# Methionines among charges: a minibinder for Acidianus UreE

A protein surface that mixes oily side chains with charged ones poses a double problem. A partner must cover the nonpolar parts closely, yet repay the polar groups it strips of water with hydrogen bonds or opposite charges. One such site lies on the UreE urease accessory N-terminal domain-containing protein from Acidianus, where methionines, leucines and valines sit among arginines and glutamates.

The target sequence is: MKLIKKVGNEKELGTNNVTIVYADRQCFERLRCKIITEDGKEIIVNLRGISLNDGDIFETDEGKLVLIKRKPEEVIAFSLNDLSEAFKLGFELGNMHMRVMLRNNEVIIPTDMGKELLLEKLKEYKPYTKKEVFIPNLEPTVVMINF

The starting design is a minibinder of 94 residues: DDDDDDEEEEKEVLKVFLDIIRKRLKDDPEIVEAFEEMIENGASVDEVLDVFWMVQRYVFRYSDDDDLVERASKARVELYKAYFAWEERLRRRR

Predicted complex (target, then binder):
């Protein structure tokens, strides 16, 4: 099964008569991927450089509508209430080129670089792990500016 | 000047970076040669790390070569490991 056309997003359209499919974060960050559904079916995503966004609705080559959602993943989180500690953590994460989801006084980072490496490096900030839909909203700016 | 121990240690870290890049990306000589030239031209550890991050992100997003994507990702992790070890040694230097 292939995604052939983006027809909209769940924020703009109703979700009636759609099949919901959960995709790993890599599918939202790469131009192509393969999604294996819970029932073992393959969905091929290769939309000529059009990236997926969370909540996008696509028509398939089988004439069905599929709603693509981000799959929860294990993340590292920090609950910081001290401005100085929050600033220091932000500086260290920036130096690591870390993508961040900043939410509800939580700083949330992915584990792609290695969970144990990150937990040890950042242990003074009292990290904890949890399952979360990771959607970064803070990107490394130093690297983007230098390009 | 022999008081430039940090500069010599930085060159040692750049050797480690280059060894990692050569090992992981040996099948992609254009990438390896770009980093070799960059280091020969006097790039710092921070500059190499920044550029490698940009290369890894580009490869991850655009490449359809899954082996290259995986090897670049692993190389990046190894570069950060070496970078963190170097930072720790600088903090403890006495």
């Amino acid at each position: 099964m292939k995604l052939i056309k983006k027809v909209g997003n769940e924020k703009e359209l109703g979700t009636n008569n759609v099949t919901i499919v959960y995709a790993d974060r890599q599918c939202f960050e790469r131009l192509r991927c393969k999604i294996i559904t819970e029932d073992g079916k393959e969905i091929i995503v290769n939309l000529r450089g059009i990236s997926l966004n969370d909540g996008d609705i696509f028509e398939t080559d089988e004439g069905k509508l599929v709603l693509i959602k981000r799959k929860p993943e294990e993340v590292i989180a920090f609950s910081l209430n001290d401005l100085s500690e929050a600033f220091k953590l932000g500086f260290e994460l920036g130096n690591m080129h870390m993508r961040v989801m900043l939410r509800n006084n939580e700083v949330i980072i992915p584990t792609d670089m290695g969970k144990e490496l990150l937990l040890e490096k950042l242990k003074e900030y009292k990290p904890y792990t949890k399952k979360e839909v990771f959607i970064p909203n803070l990107e490394p700016t130093v690297v983007m500016i230098n390009f | 000047d022999d008081d430039d121990d940090d500069e010599e240690e930085e060159k040692e870290v750049l050797k480690v970076f280059l060894d990692i890049i050569r090992k992981r990306l040996k099948d992609d000589p254009e990438i390896v040669e770009a980093f070799e030239e960059m280091i020969e031209n006097g790039a710092s550890v921070d500059e190499v790390l920044d550029v490698f991050w940009m290369v890894q992100r580009y490869v991850f997003r655009y490449s359809d070569d899954d082996d290259l994507v995986e090897r670049a990702s692993k190389a990046r992790v190894e570069l950060y490991k070496a970078y963190f070890a170097w930072e720790e040694r600088l903090r403890r230097r006495r």

None of these binders has been made or assayed, and every structure and effect on binding is a prediction. In each round, a script makes substitutions in the best design so far, called the reference, and the variant is compared with it.

## Helices 3 and 4 and the methionine patch

Round 1 makes V77->P in helix 4, and predicted affinity rises. Proline rests against target M113, as valine does. The differences lie nearby: binder R76 gains a hydrogen bond to the backbone of target M96, while binder Y80 loses touch with target H97. Proline restricts the backbone and may reposition its neighbours, although its own contacts do not explain the gain. This variant becomes the reference.

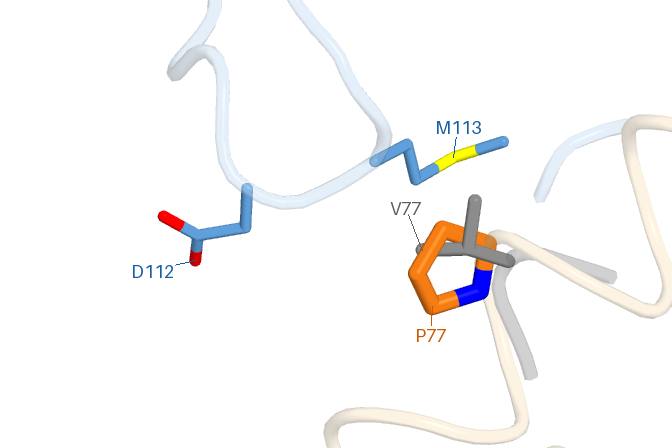
V77->P beside target D112 and M113, with the old side chain in gray, the new one in orange and target residues in blue. The close-ups each come from a single predicted structure, whose polar contacts are dashed; some don't hold up in repeat predictions, and the text doesn't count them.

With M54->G/Y80->L in round 2, predicted binding is much weaker. Binder M54, in helix 3, lies against target V143 and F147, whereas glycine only grazes V143. In helix 4, leucine keeps the tyrosine's contact with target M113 but neither packs against M96 nor bonds to its backbone. Both substitutions remove nonpolar bulk, and glycine also tends to destabilize helices, so either could contribute.

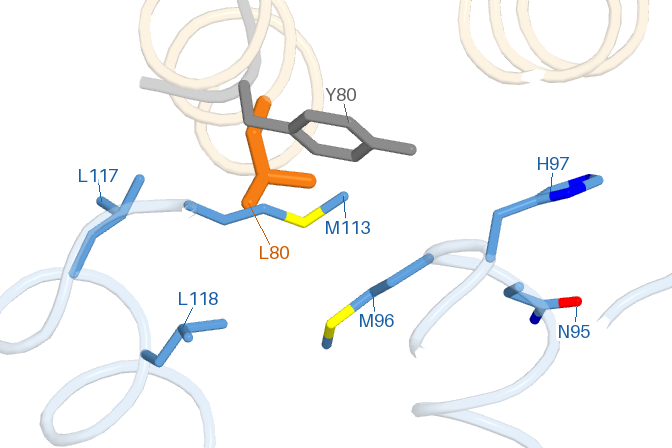
Y80->L with target N95, M96, H97, M113, L117 and L118.

The variant of round 3, F60->L/F84->E, is expected to be a far weaker binder. Leucine at 60, in helix 3, keeps a backbone hydrogen bond to target R30 but gives up the ring's packing against Q26, E29 and R30. Glutamate at 84, in helix 4, trades contact with target M96, L117 and K121 for a salt bridge to K121, and the binder shifts on the target. The new ion pair apparently cannot make up for the lost rings.

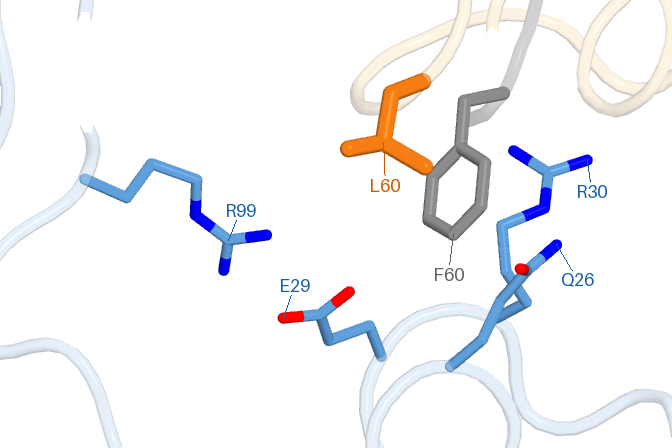
F60->L near target Q26, E29, R30 and R99.

Round 4 tests F84->I alone, which is predicted to bind worse. Isoleucine no longer reaches target M96 and only brushes L117 and K121. Binder W53 and Y80 also lose contacts, although others appear elsewhere. Since isoleucine is itself hydrophobic, the inference is that this position needs the reach and breadth of the ring.

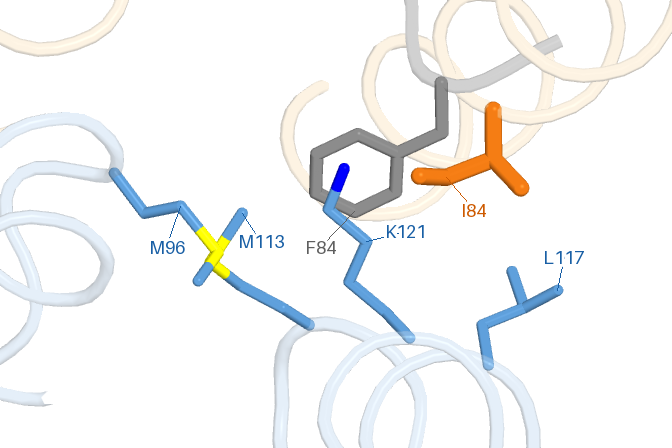
F84->I facing target M96, M113, L117 and K121.

In round 5, W53->M/R76->L is expected to reduce affinity sharply. Methionine at 53, in helix 3, retains target H97 but lets go of P140 and V142. Binder R76, in helix 4, hydrogen-bonds to the backbone of target M96 and H97 and leans on M113; leucine, with no side-chain donor, makes no lasting contact. The pairing leaves open which loss matters more.

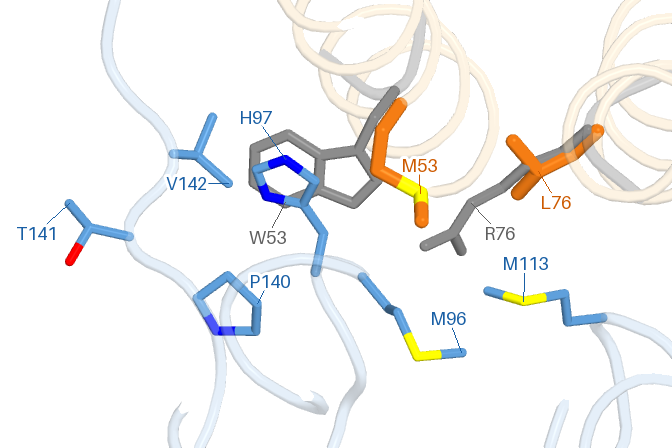
W53->M/R76->L with target M96, H97, M113, P140, T141 and V142.

Round 6 introduces V69->I/Y80->F, both in helix 4, and predicted affinity falls steeply. No reliable bound arrangement emerges, so the new contacts are unknown. In the reference, binder V69 sits against target R30 and binder Y80 bonds to the backbone of target M96. Crowding at 69 or loss of the hydroxyl at 80 might be responsible.

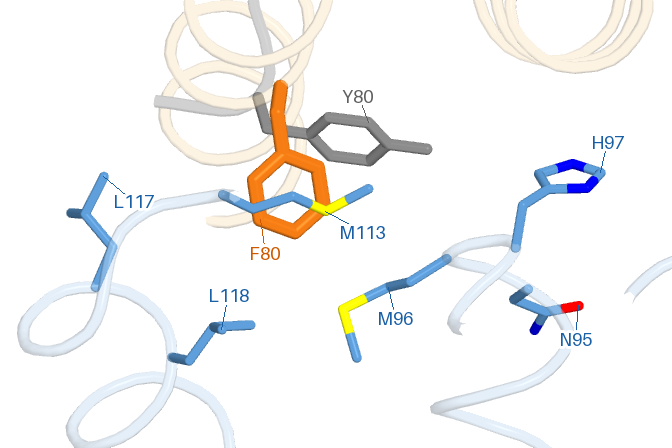
Y80->F near target N95, M96, H97, M113, L117 and L118.

## The charged borders of the site

For F60->W/D64->E in round 7, predicted binding is stronger. Tryptophan preserves the packing on target Q26 and R30 and the backbone bond to R30, and adds a hydrogen bond to E29. An indole plausibly suits this polar edge because it offers both a flat face and an NH donor. In the binder's adjoining loop, residue 64 exchanges a salt bridge with target R48 for packing against R32. The pair is carried forward, with the credit undivided.

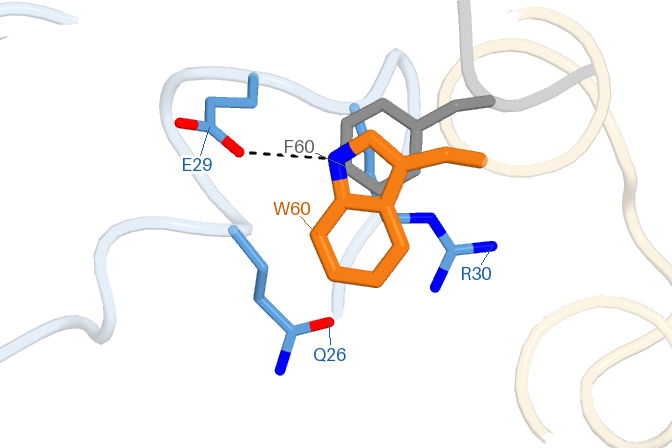
F60->W against target Q26, E29 and R30.

Round 8 brings F84->P/E87->D, and the design is predicted to bind far worse, with no dependable placement on the target. In the reference, binder F84 covers target M96, M113, L117 and K121, and binder E87 pairs with K121. Proline removes the ring and may distort helix 4 at this point, while aspartate shortens the reach of the charge.

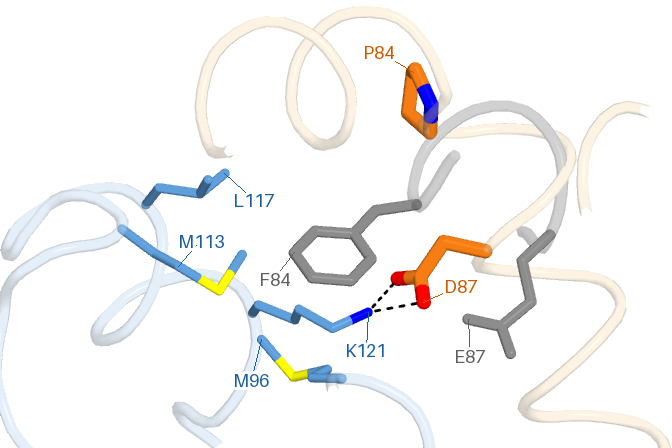
F84->P/E87->D with target M96, M113, L117 and K121.

The substitutions of round 9, W53->F/R57->E, are expected to enhance affinity. Binder R57, in helix 3, holds a positive charge close to target R99. Glutamate turns that encounter into a salt bridge and also lies against target P140 and V142. Those are the residues vacated at 53, where phenylalanine now touches target M96, H97 and M113. Binder V55 and Y58 also pick up target I145 and M144, respectively. Charge matching is an attractive explanation, but it is not separated from the repacking. Both substitutions enter the reference.

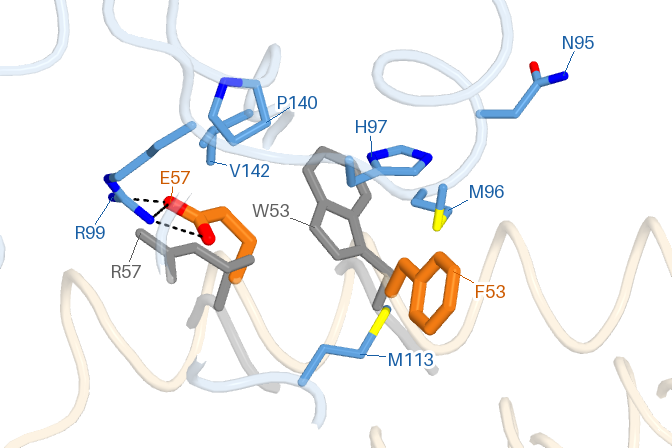
W53->F/R57->E among target N95, M96, H97, R99, M113, P140 and V142.

Predicted affinity falls a long way in round 10, with R61->A/E87->Q. Alanine at 61, in helix 3, keeps the backbone-to-backbone bond with target L31 and removes a positive charge near R99. It also forfeits arginine's hydrogen bond to the backbone of target P140 and its packing on V142. Neutral glutamine at 87 loses the salt bridge to target K121. Relieving a repulsion seems not to repay these combined losses.

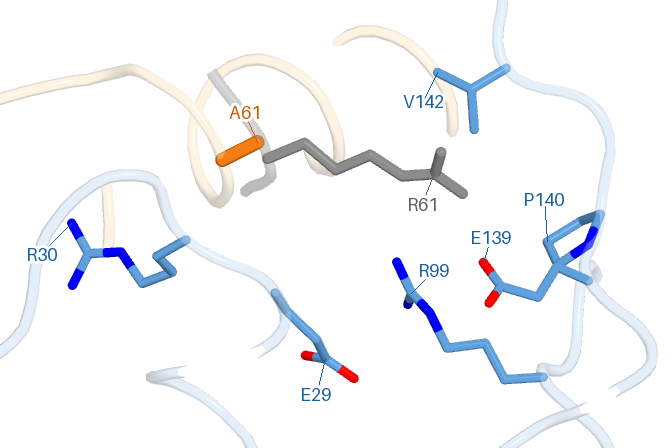
R61->A near target E29, R30, R99, E139, P140 and V142.

## Around target M96 and H97

Round 11 combines F53->S/K81->L, and predicted binding is essentially unchanged. Serine still touches target H97 but not M96 or M113. Leucine at 81, in helix 4, meets target L117 just as lysine does. Either the ring at 53 contributes little in this setting, or the leucine offsets its removal. The reference stays as it is.

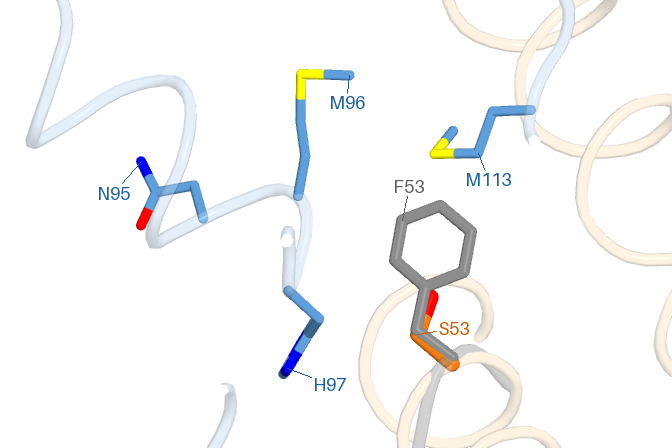
F53->S beside target N95, M96, H97 and M113.

R76->Q, alone in round 12, is expected to give a weaker binder. Glutamine forms no persistent contact, so the bonds to the backbone of target M96 and H97 disappear, along with packing on M113. Glutamine can donate hydrogen bonds, but it is shorter and uncharged. The backbone carbonyls here probably require arginine's long reach and guanidinium group.

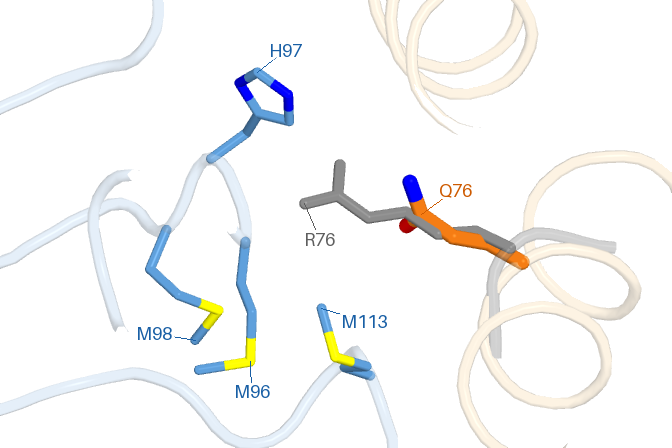
R76->Q opposite target M96, H97, M98 and M113.

In round 13, Y80->L/R91->D leaves predicted affinity about level, and the reference is retained. Leucine keeps contact with target M96, M113 and L117 and misses only K121. Aspartate at 91, farther along helix 4, removes a positive charge near target K121 without forming a contact of its own. Leucine at 80 is therefore tolerable here. That casts suspicion on M54->G in round 2, although the surrounding design has changed since then.

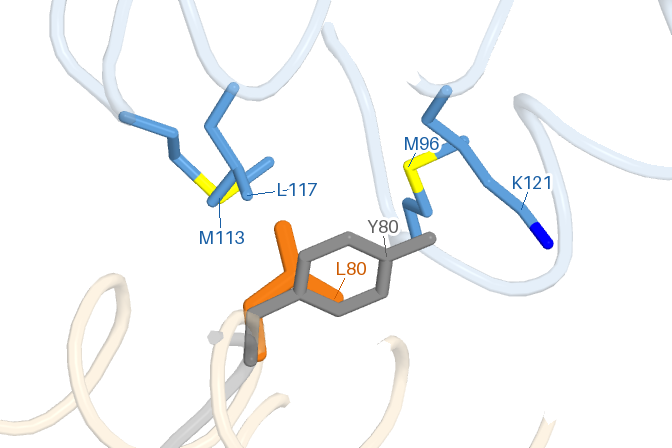
Y80->L against target M96, M113, L117 and K121.

Round 14 makes R76->H, and predicted binding is far weaker. The variant finds no trustworthy position on the target, so its contacts cannot be read. Histidine is short, stiff and mostly neutral, and presumably cannot reproduce arginine's bonds to the backbone of target M96 and H97. This agrees with the glutamine and leucine variants.

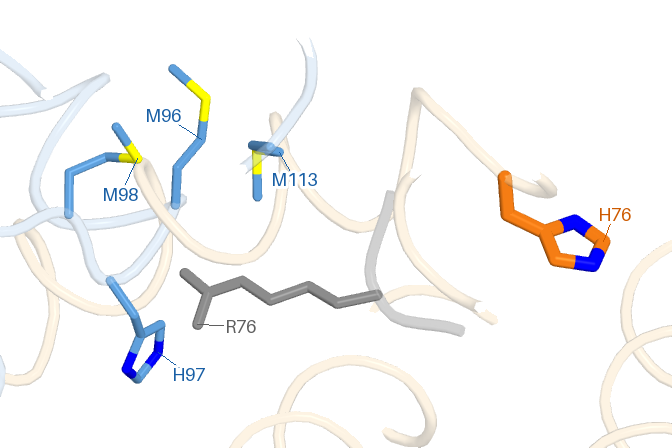
R76->H, with the variant laid onto the earlier design's pose, near target M96, H97, M98 and M113.

The design in round 15, R61->Y/Y80->P, is predicted to bind much worse. Tyrosine at 61 packs against target E29 and R99 and hydrogen-bonds to R99, but the links to L31, P140 and V142 are gone. Proline at 80 touches only target M113, uncovering M96, L117 and K121, and may bend helix 4. Either substitution could account for the decline.

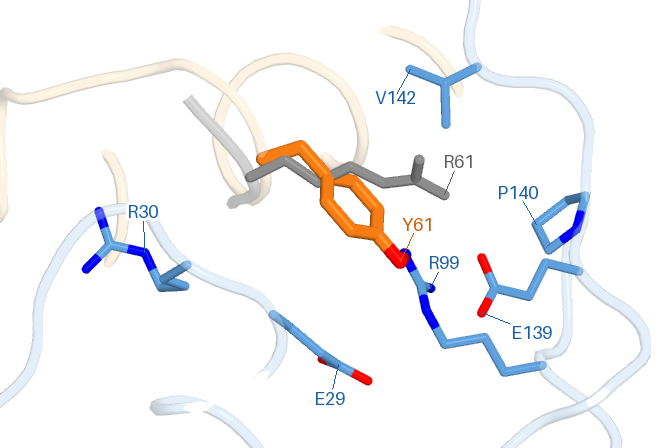
R61->Y with target E29, R30, R99, E139, P140 and V142.

With F53->Y/Y80->F in round 16, predicted affinity rises. Tyrosine at 53 keeps the same partners, target M96, H97 and M113. Phenylalanine at 80 holds target M96, M113, L117 and K121 and adds L118. In this reference the hydroxyl of binder Y80 makes no hydrogen bond to the target, so dropping it may let the ring settle among the leucines. The contrast with round 6 could reflect that changed setting or the absence of V69->I. This pair becomes the new reference.

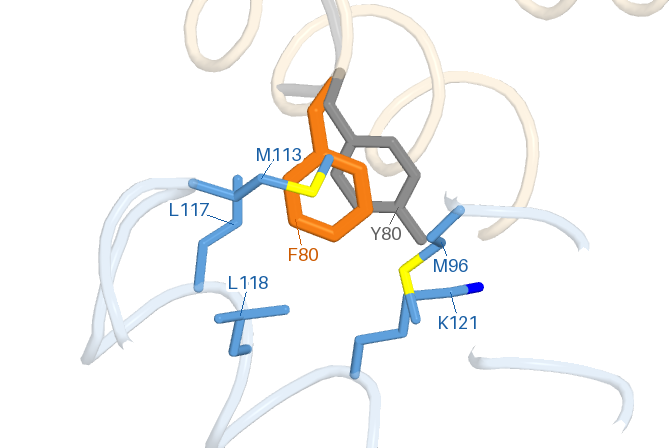
Y80->F among target M96, M113, L117, L118 and K121.

Round 17 applies V69->K/R76->Y, which is expected to reduce affinity greatly, and no credible complex is obtained. Lysine would put a positive charge where valine rests on target R30. Tyrosine would displace the arginine that bonds to the backbone of target M96 and H97. Both are plausible liabilities, and neither is isolated.

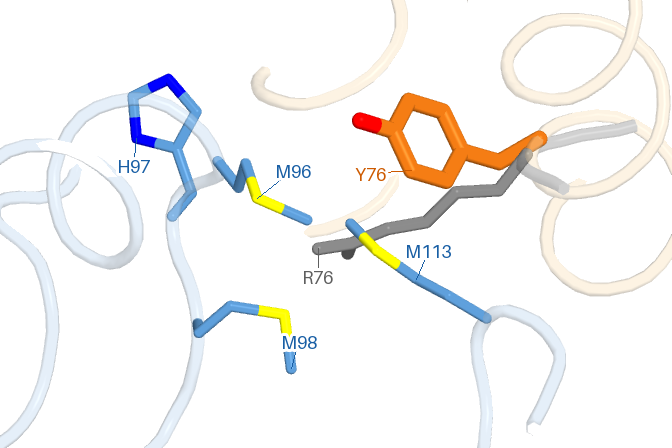
R76->Y near target M96, H97, M98 and M113.

## The assembled interface

The best design is that of round 16, which differs from the start by W53->Y/R57->E/F60->W/D64->E/V77->P/Y80->F. It is expected to be a far stronger binder than the starting design, and its interface is modelled with confidence.

Its sequence is: DDDDDDEEEEKEVLKVFLDIIRKRLKDDPEIVEAFEEMIENGASVDEVLDVFYMVQEYVWRYSEDDDLVERASKARPELFKAYFAWEERLRRRR

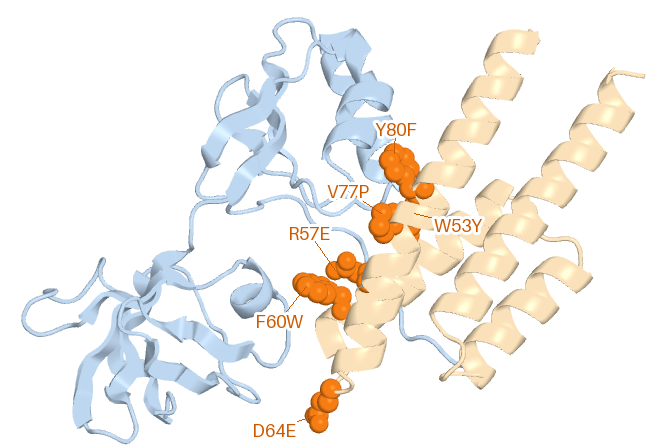
The whole final complex, with the target in pale blue, the binder in pale orange and the side chains that differ from the start as orange spheres.

## What the target wants

The predictions favor a helix 4 that covers the target's M96, M113, L117 and L118 patch with nonpolar side chains and hydrogen-bonds to its edge. Single substitutions give the firmest evidence: arginine at binder position 76 for the backbone of target M96 and H97, phenylalanine at 84 for L117 and K121, and proline over valine at 77. Position 80 is best served by phenylalanine in this setting, though leucine is tolerated.

Paired substitutions give more tentative guidance. On helix 3, they favor binder W60 beside target E29 and R30, binder E57 opposite target R99, and retention of binder M54 and R61 for the target stretch from E139 to V143. Position 53 carries tyrosine but appears more forgiving. In the final model, binder acids answer the basic rim: E64 pairs with target R48, D66 with R30 and R32, and E87 with K121.

The changes to avoid are replacing binder R76, shrinking F84 and, less certainly, altering V69 or placing glycine at 54 or proline at 80 or 84. Throughout, the predictions favor polar contacts that are added while the existing packing is preserved.